# A minibinder for a Lactobacillales phage head-tail adapter protein

## The target face and the starting helices

The most distinctive residue of this site is a lysine held between two leucines, a single positive charge on a mostly greasy strand. It belongs to a phage head-tail adapter protein from Lactobacillales, a family that helps join the viral capsid to the tail. The 88-residue minibinder described here lay across that strand and its neighbours.

Target sequence: MSLHKTIKNKRIQNAYNDGILGIVERRVKTDEYNTPIPGATYLKLLGTYPIRLQGIHSQDRYEFGSQNVTLERQVRIPLNLHIHSGMTAILNNDESVTYDIVKVFPDFTNNETELLLAKEGGYSDAKI

Starting binder: SEEEEEEESEEMQILRILTKLFQAYKNGDKEEWRRILEEELPKLSASAVEELKVHALDFAEKYIEDEAEREEAKELIEEYSALGLANQ

Computed backbone of the complex, before any changes:
């Protein structure tokens, strides 16, 4: 089969080989009459993005550590100007974990957006 | 009882399926695309099949660079989504 064709067509895929990020939104469940069901929510998948995993910068670990935020992942996606901090994400590389996006850096030089992810509900002393 | 393991949500299943499709695309394995769709779509509800279709078409449009491969992927997604819905 066309080995050369496969090699030529992998340029973008090779830059983002580490899986797919799903951006989600928590929504209220409704009954068959579109009436909100109190206390019931679901996660709606809003968009999907190919990713590259990166090491978390020590500067960010110190900054967010002082705020009691434990960083879990840093990823790069193709340049995107619509994802912002506060959004919720799912990263599915054989493990299901929900993340909060705590920092967004659009890198126009490399045509990528860097996303810094913390585990959702990651505050250790959030008793209340 | 001893069957306590939580089943994967349909949103997580959709994301996992999209990941498999993308990996098959990266490997140039078009037969794998058909196999993944044949295996996974019957496991989803009708609403999840529709949701997967929307996300897969959008992903193919944005991230499959080769026009011929992009259109072929879109055709496969449309074909198997329609089959999955017909079997509901």
């Amino acid at each position: 089969m066309s080995l050369h064709k496969t090699i030529k067509n992998k340029r973008i895929q090779n830059a983002y080989n580490d899986g797919i990020l799903g951006i989600v939104e928590r929504r209220v469940k409704t009954d068959e009459y579109n009436t909100p069901i109190p206390g019931a929510t679901y996660l709606k998948l809003l968009g999907t993005y190919p990713i590259r995993l990166q090491g978390i910068h020590s500067q960010d670990r110190y900054e967010f550590g002082s705020q009691n935020v434990t960083l879990e992942r840093q990823v790069r996606i193709p340049l995107n100007l619509h994802i912002h901090s506060g959004m919720t994400a799912i990263l599915n590389n054989d493990e299901s974990v929900t993340y909060d996006i705590v920092k967004v850096f659009p890198d126009f030089t490399n045509n990528e957006t860097e996303l810094l992810l913390a585990k959702e509900g990651g505050y250790s002393d959030a008793k209340i | 009882s001893e069957e306590e393991e939580e089943e994967e949500s349909e949103e997580m299943q959709i994301l996992r399926i999209l990941t498999k499709l993308f990996q098959a695309y990266k490997n140039g394995d078009k037969e794998e695309w058909r196999r993944i769709l044949e295996e996974e779509l019957p496991k989803l509800s009708a609403s999840a099949v529709e949701e997967l279709k929307v996300h897969a078409l959008d992903f193919a449009e944005k991230y499959i660079e080769d026009e011929a491969e992009r259109e072929e992927a879109k055709e496969l997604i449309e074909e198997y989504s329609a089959l999955g819905l017909a079997n509901q």

The lysine is Lys44 of the target, flanked by Leu43 and Leu45. Nearby strands supplied Ile20, Thr48, Tyr49, Pro50 and Ile90, and loops around Asn17 and Asn92 formed the rim. In the starting design, helix 1 of the binder placed Glu11 by Lys44, Met12 and Leu15 against Ile90, Leu18 on Thr48, and Phe22 on Ile20 and Pro50. Helix 3 added His55 at Leu45, Phe59 over Ile20 and Pro50, and Tyr63 by Pro50 and Pro78.

Every structure and every ranking below is computed, not measured: models of each complex were generated, and the effect on binding was predicted from their interfaces.

## Around Lys44 and Pro50

The first candidate carried E51Q, on helix 3 of the binder. It ranked lower than the incumbent, which stayed in place. Glu51 had made only light contact with the target's Lys44 and Leu45; Gln51 kept just a slight touch on Lys44. The binder's modelled placement also moved, and its Tyr63 picked up the target's Tyr49. Gln is close to Glu in size but uncharged, so the loss of a negative charge near Lys44 probably mattered.

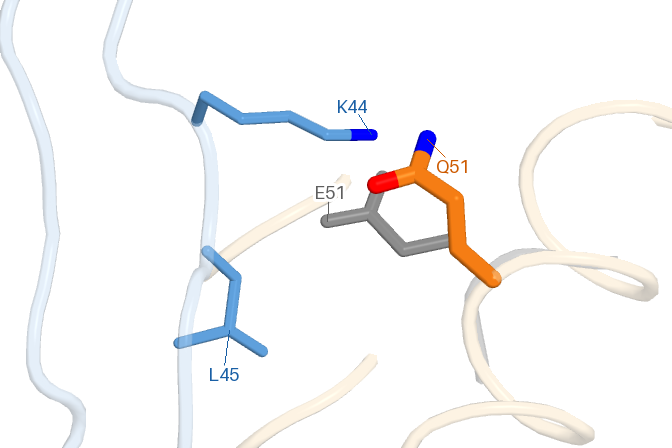
Close-up of E51Q with target residues Lys44 and Leu45; the old side chain is gray, the new one orange and the target's residues blue. Here and below, any dashes link polar atoms that lie close in one sampled model; the text counts only contacts that most of the models share.

Next came F59W, also on helix 3. This mutation underperformed in silico, and the incumbent was kept. Phe59 had rested on Ile20, Thr48, Tyr49 and Pro50 of the target, a mostly hydrophobic patch. With Trp59 the model could not place the side chain reliably. Trp is aromatic too, but larger, and the space between these residues may have been too small for it.

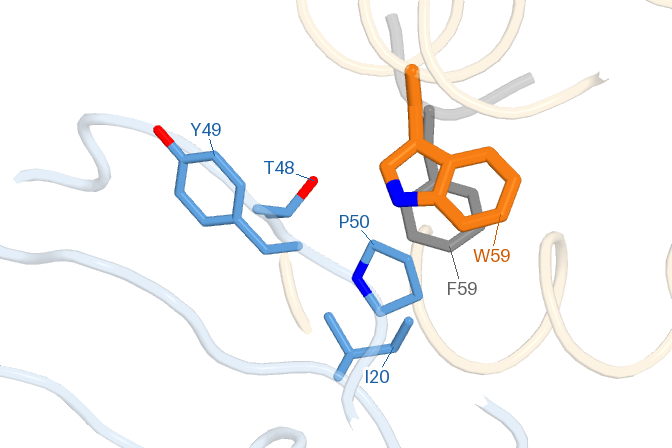
Close-up of F59W with target residues Ile20, Thr48, Tyr49 and Pro50.

The third candidate, E11W, changed helix 1. Predicted affinity decreased sharply, and the incumbent held. Glu11 had lain along the target's Leu43, Lys44 and Leu45, with its side chain hydrogen-bonded to the backbone of Leu45. No trustworthy arrangement replaced that network once Trp was there. Trp has no negative charge to set beside Lys44 and is far bulkier than Glu, which plausibly accounts for the size of the drop.

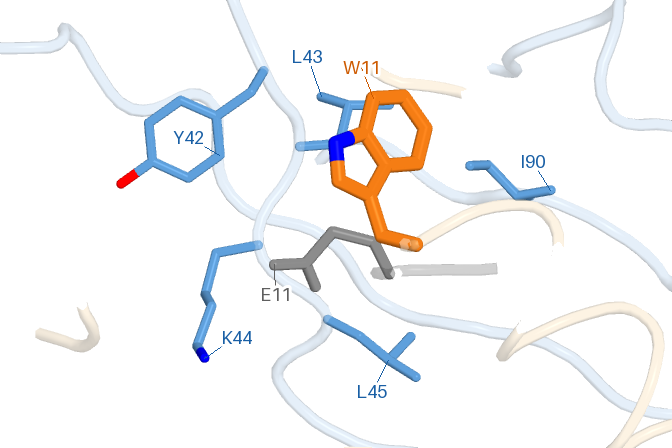
Close-up of E11W with target residues Tyr42, Leu43, Lys44, Leu45 and Ile90.

Position 51 was then revisited with E51Y. The mutation was predicted to be strongly damaging and was not carried forward. Glu51's light contacts with Lys44 and Leu45 gave way to a tyrosine whose position was uncertain. As with Gln, the acid's charge was gone; here a bulky ring was added as well, which may be why this candidate fell further.

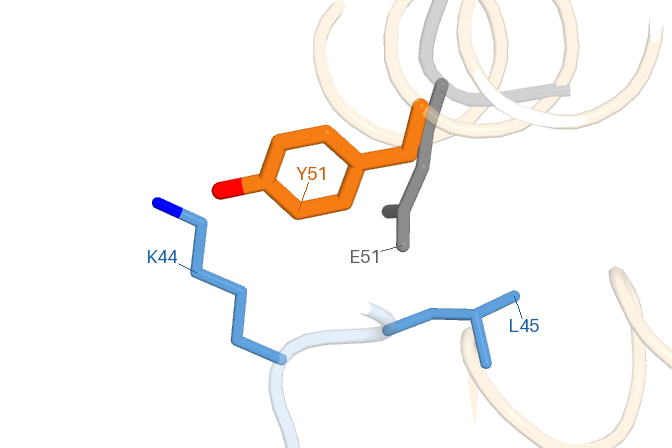
Close-up of E51Y with target residues Lys44 and Leu45.

## Helix 1 at Thr48, helix 3 at Leu45

L18I exchanged one aliphatic side chain on helix 1 for another of the same size but different branching. It ranked higher than the incumbent and took its place. The contacts at the position itself do not explain this: Leu18 had sat firmly on the target's Thr48, and Ile18 only grazed it. The gains lay elsewhere, in a modelled placement that had shifted. Binder Glu11 now formed a salt bridge with Lys44, Thr19 met Ile20, and Tyr63 reached the target's Ile12. In exchange, Met12 left Ser96 and Leu15 left Asn92. The improvement may have come from this resettling.

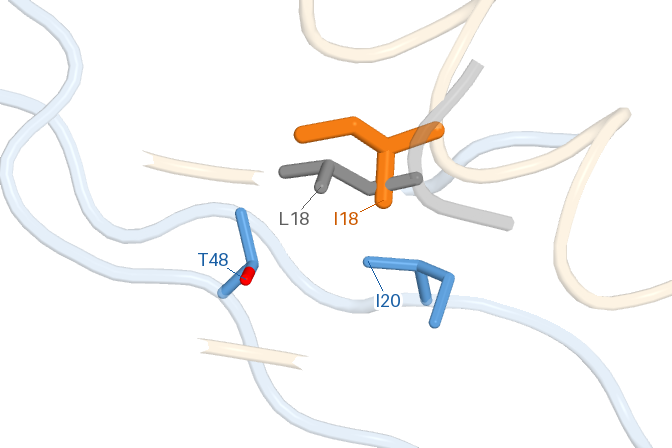
Close-up of L18I with target residues Ile20 and Thr48.

H55Y followed, on helix 3. It was expected to reduce affinity severely, so the incumbent, now with Ile18, remained. His55 had hydrogen-bonded through its side chain to the backbone of the target's Leu45 while resting against that residue. The tyrosine had no dependable position in the model. Since Tyr can also form hydrogen bonds, lost polarity is not an adequate explanation; its greater size is a possible one.

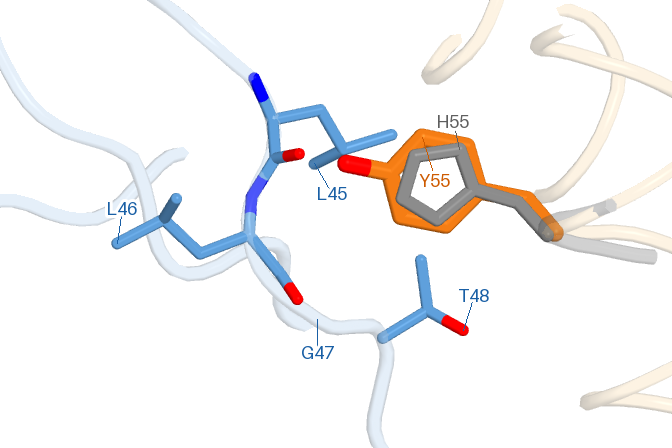
Close-up of H55Y, laid onto the earlier design's pose, with target residues Leu45, Leu46, Gly47 and Thr48.

## The leading loop and the Asn93 rim

S9Y altered the loop ahead of helix 1. The mutation was predicted to be tolerated, ranking level with the incumbent, and it was not adopted. Neither Ser9 nor Tyr9 made lasting contact with the target, which fits a neutral result. Small changes did appear nearby: binder Glu4 met Lys29, Glu8 met Tyr42, and Ile14 met Leu45. None of them shifted the ranking noticeably.

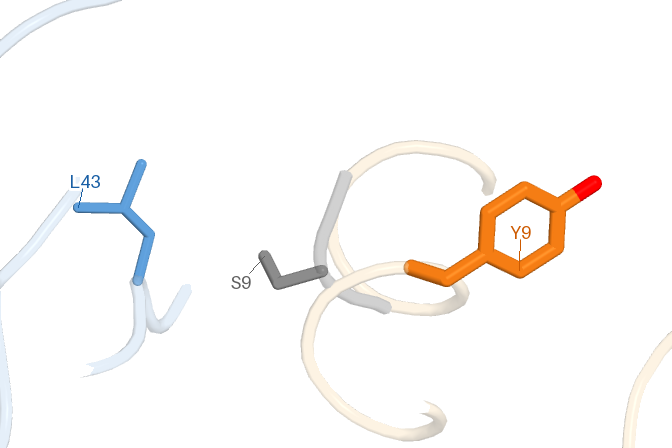
Close-up of S9Y with target residue Leu43.

With R16Y, on helix 1, the candidate ranked lower and the incumbent stayed. Arg16 had no lasting target contact, whereas Tyr16 settled on Asn93 of the target. The new contact came with a shifted placement and losses at the far end of the binder, where Glu65 gave up its hydrogen bond to the backbone of Ile12 and Glu69 its salt bridge with Arg11. Those lost polar links probably outweighed the contact gained at Asn93.

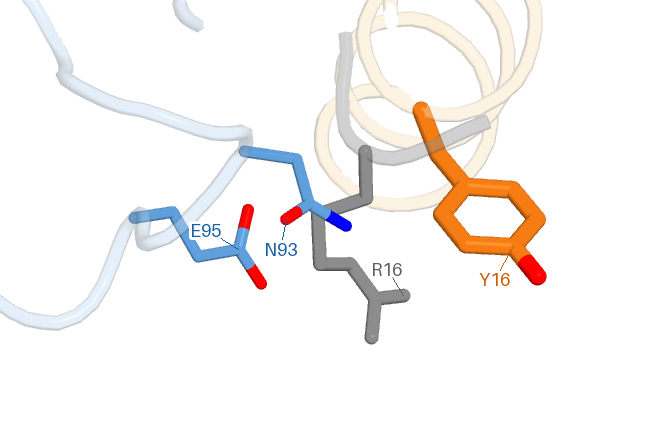
Close-up of R16Y with target residues Asn93 and Glu95.

## The hydrophobic row of helix 1

Three mutations on helix 1 were combined in L15A/F22Y/Q23R. Together they made the candidate rank far lower, and the incumbent was retained. Leu15 had covered Gly22 and Ile90 of the target, Phe22 had covered Gln13, Ile20 and Pro50, and Gln23 had brushed Asn17. None of the three replacements was placed with confidence. Ala is much smaller than Leu and would fill less of the space by Ile90, but the candidate does not show which mutation did the harm.

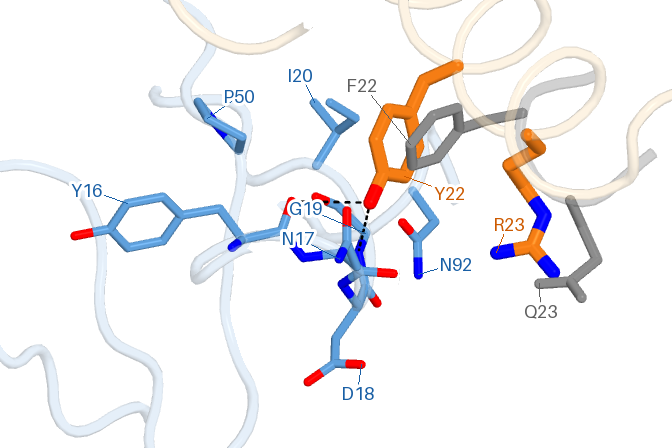
Close-up of F22Y and Q23R with target residues Tyr16, Asn17, Asp18, Gly19, Ile20, Pro50 and Asn92.

M12E was tried alone on the same helix. Predicted affinity decreased by a wide margin, leaving the incumbent unchanged. Met12 had pressed against the target's Ile90, and Glu12 found no settled place there. A charged side chain is a poor partner for a greasy isoleucine, which likely explains much of the loss.

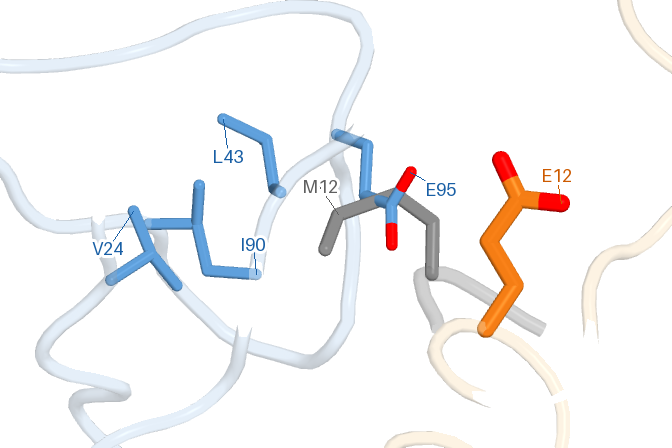
Close-up of M12E with target residues Val24, Leu43, Ile90 and Glu95.

The next candidate joined E11S/Y25H on helix 1 with E65Q in a loop. It underperformed the incumbent in silico and was set aside. Ser11 kept the side-chain hydrogen bond to the backbone of Leu45 and still touched Lys44 and Leu45, but the salt bridge with Lys44 and the contact with Leu43 were gone. His25 lost Tyr25's hold on Gln13, and Gln65 lost both the packing and the hydrogen bond that Glu65 had made at Ile12. Binder Phe22 gained Gly19 but left Gln13, and Phe59 came away from Thr48 and Tyr49. The missing charge at Lys44 may have contributed, though the three changes cannot be separated.

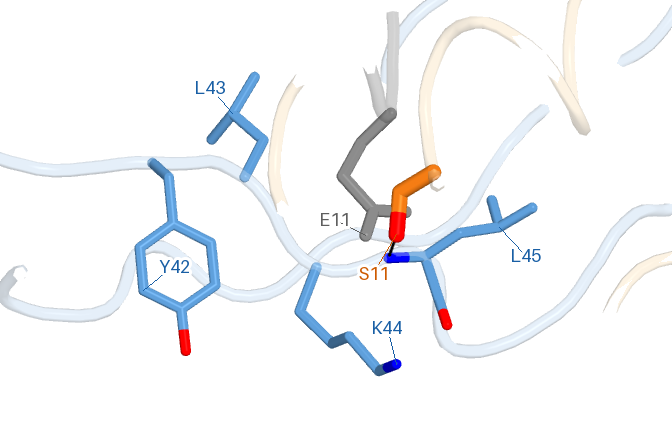
Close-up of E11S with target residues Tyr42, Leu43, Lys44 and Leu45.

## Position 59 over Ile20 and Pro50

F59K returned to the middle of helix 3. The mutation was predicted to be highly damaging, and the incumbent went on unchanged. Phe59 had covered the target's Ile20, Thr48, Tyr49 and Pro50; the lysine could not be placed there with any certainty. Putting a positive charge against a largely hydrophobic patch is the likely problem.

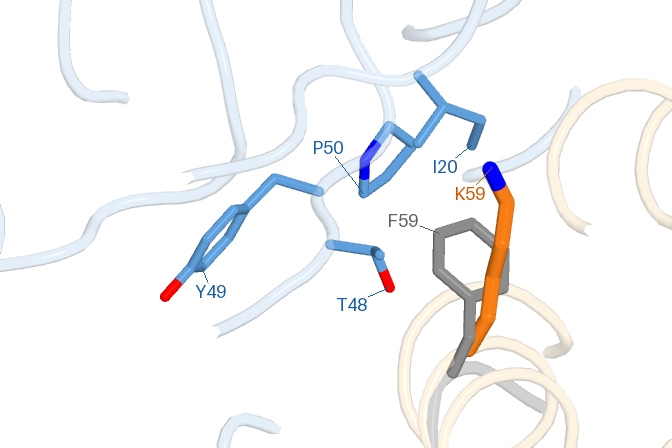
Close-up of F59K, laid onto the earlier design's pose, with target residues Ile20, Thr48, Tyr49 and Pro50.

A gentler change at the same position, F59Y, also ranked lower, and Phe59 was kept. Tyr59 touched the same four target residues as Phe59. The difference appeared at its neighbour: binder Phe22 lost Gln13, Ile20 and Pro50. Tyr is slightly larger than Phe, and the extra bulk may have disturbed this shared patch.

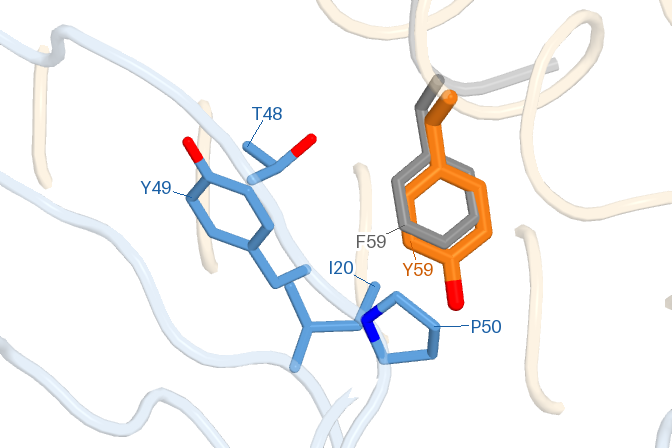
Close-up of F59Y with target residues Ile20, Thr48, Tyr49 and Pro50.

M12R/Y25I/F59I then changed two residues of helix 1 and one of helix 3. The combination was expected to reduce affinity greatly, and the incumbent survived again. Before the change, Met12 had met Ile90, Tyr25 had met Gln13, and Phe59 had spanned Ile20 to Pro50. Afterwards none of the three positions was modelled dependably. Arg12 would set a charge against Ile90, a plausible fault, but the share owed to each mutation is unknown.

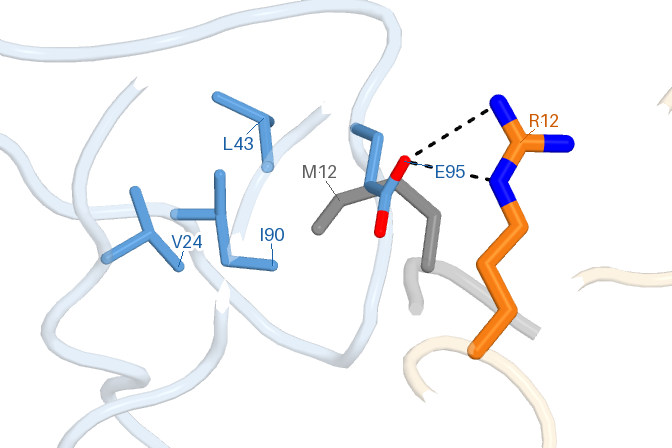
Close-up of M12R with target residues Val24, Leu43, Ile90 and Glu95.

## From Tyr16 to Tyr49

E4D/E5D/F22H paired two conservative swaps in the leading loop with a change on helix 1. This candidate outperformed the incumbent in silico and replaced it. Residues 4 and 5 lacked lasting target contact before and after. His22 kept Phe22's contacts with Ile20 and Pro50, gave up Gln13, and added a side-chain hydrogen bond to the backbone of the target's Tyr16. Some contacts were lost: Glu11 with Leu45, the hydrogen bond from Lys26 to the backbone of Asn17, and Tyr63 with Ile12. His is polar as well as aromatic, so it could serve both kinds of neighbour. That makes it the likelier source of the gain, although it was not tested alone.

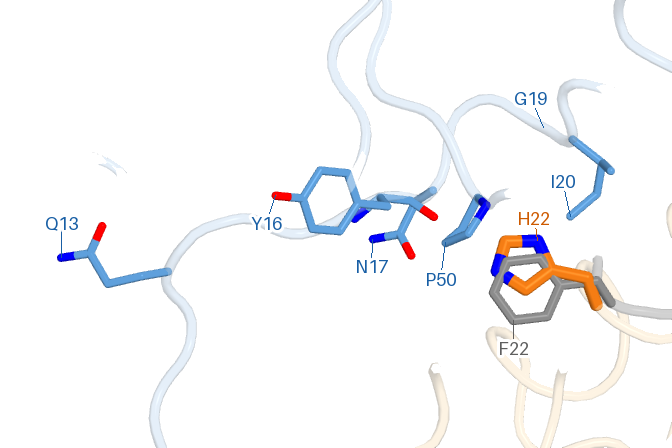
Close-up of F22H with target residues Gln13, Tyr16, Asn17, Gly19, Ile20 and Pro50.

K62M was made on that new incumbent, on helix 3. It was predicted to be advantageous and was carried forward. Lys62 had no lasting contact with the target, while Met62 lay on Tyr49 and Pro50. Binder Glu11 regained Leu45, Ile18 reached Ile20, and His22 reached Asn17. Phe59 withdrew from Thr48 and Tyr49, and Tyr63 from Pro78. An uncharged, greasy side chain suits Tyr49 and Pro50 better than a lysine does, which probably underlies the gain.

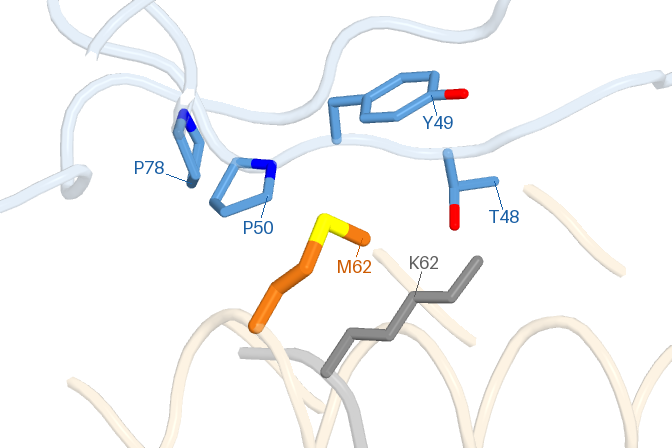
Close-up of K62M with target residues Thr48, Tyr49, Pro50 and Pro78.

F59T was introduced beside Met62 and His22. Predicted affinity increased, and the candidate became the incumbent. Phe59 had by then been resting only on Ile20 and Pro50. Thr59 gave up both and instead hydrogen-bonded through its side chain to Thr48 of the target, to the backbone as well as the side chain. Thr19 of the binder also gained Asn92, and Tyr63 gained Asn17, while Glu8 came close to the like-charged Glu95, an unhelpful pairing. A small polar side chain plausibly suited Thr48 once Met62 was covering Tyr49 and Pro50.

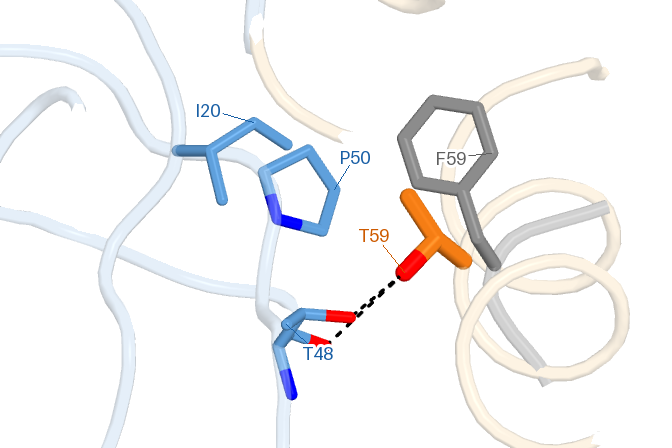
Close-up of F59T with target residues Ile20, Thr48 and Pro50.

## Position 16 beside Asn93

R16E reversed a charge on helix 1. The candidate ranked far lower, and Arg16 was kept. Arg16 had been lying on the target's Asn93, and Glu16 had no reliable placement. The target's Glu95 is close by in the same loop, so a second negative charge was probably unwelcome there.

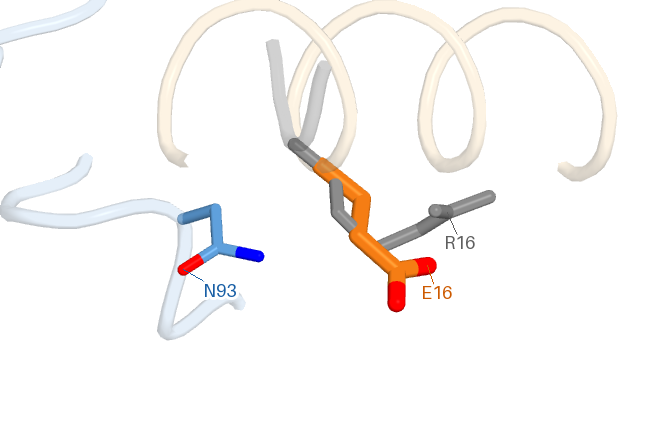
Close-up of R16E, laid onto the earlier design's pose, with target residue Asn93.

## The complete interface

The overall best was therefore the incumbent that carried E4D/E5D/L18I/F22H/F59T/K62M. It ranked far above the starting design, and its interface was modelled with confidence. Glu11 and Glu51 both formed salt bridges with Lys44, and His55 spanned Leu45 to Thr48. Whether it binds in reality is unknown.

Final binder: SEEDDEEESEEMQILRIITKLHQAYKNGDKEEWRRILEEELPKLSASAVEELKVHALDTAEMYIEDEAEREEAKELIEEYSALGLANQ

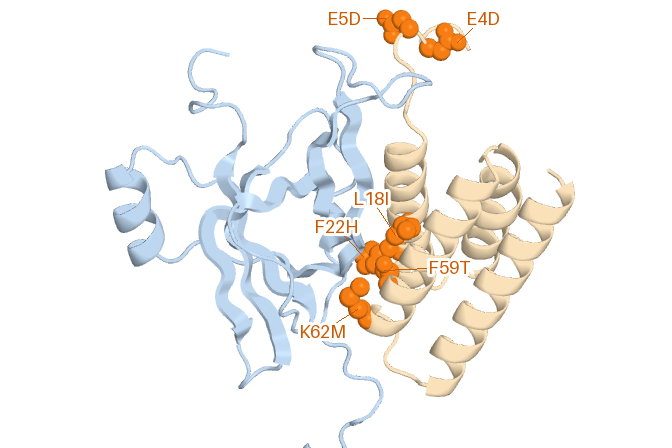
The whole final complex, with the target pale blue, the binder pale orange and the side chains that differ from the start shown as orange spheres.

## What this target wants from a binder

The predictions favor an acid on each side of Lys44. At position 51, both Gln and Tyr ranked lower than Glu. At position 11, Trp alone was far worse, and Ser was worse in company with two other changes. His55 is best kept at Leu45, though Tyr was the only alternative tried.

Near Ile90, the predictions favor greasy side chains. Met12 did not tolerate Glu, and Arg there failed within a combination. Leu15 looks worth keeping, but its only replacement, Ala, came with two other mutations. Ile was preferred to Leu at position 18, for reasons the contacts leave unclear.

Around Ile20 and Pro50, neighbouring positions need to be chosen together. His22 is favored for combining ring contact with a hydrogen bond at Tyr16, with the caution that it arrived alongside two other changes. Met62 offers the uncharged cover that Tyr49 and Pro50 appear to want. At position 59, Trp, Tyr and Lys all lost to Phe in the earlier setting, while Thr won after His22 and Met62 were in place; whether it would have helped sooner was not tested.

At the Asn93 rim, Arg16 is favored over both Tyr and Glu. What to avoid, then, is losing the acids beside Lys44, placing charge against Ile90 or the Ile20 and Pro50 patch, and adding negative charge near Glu95. Position 9, which has no lasting contact, appears free to vary.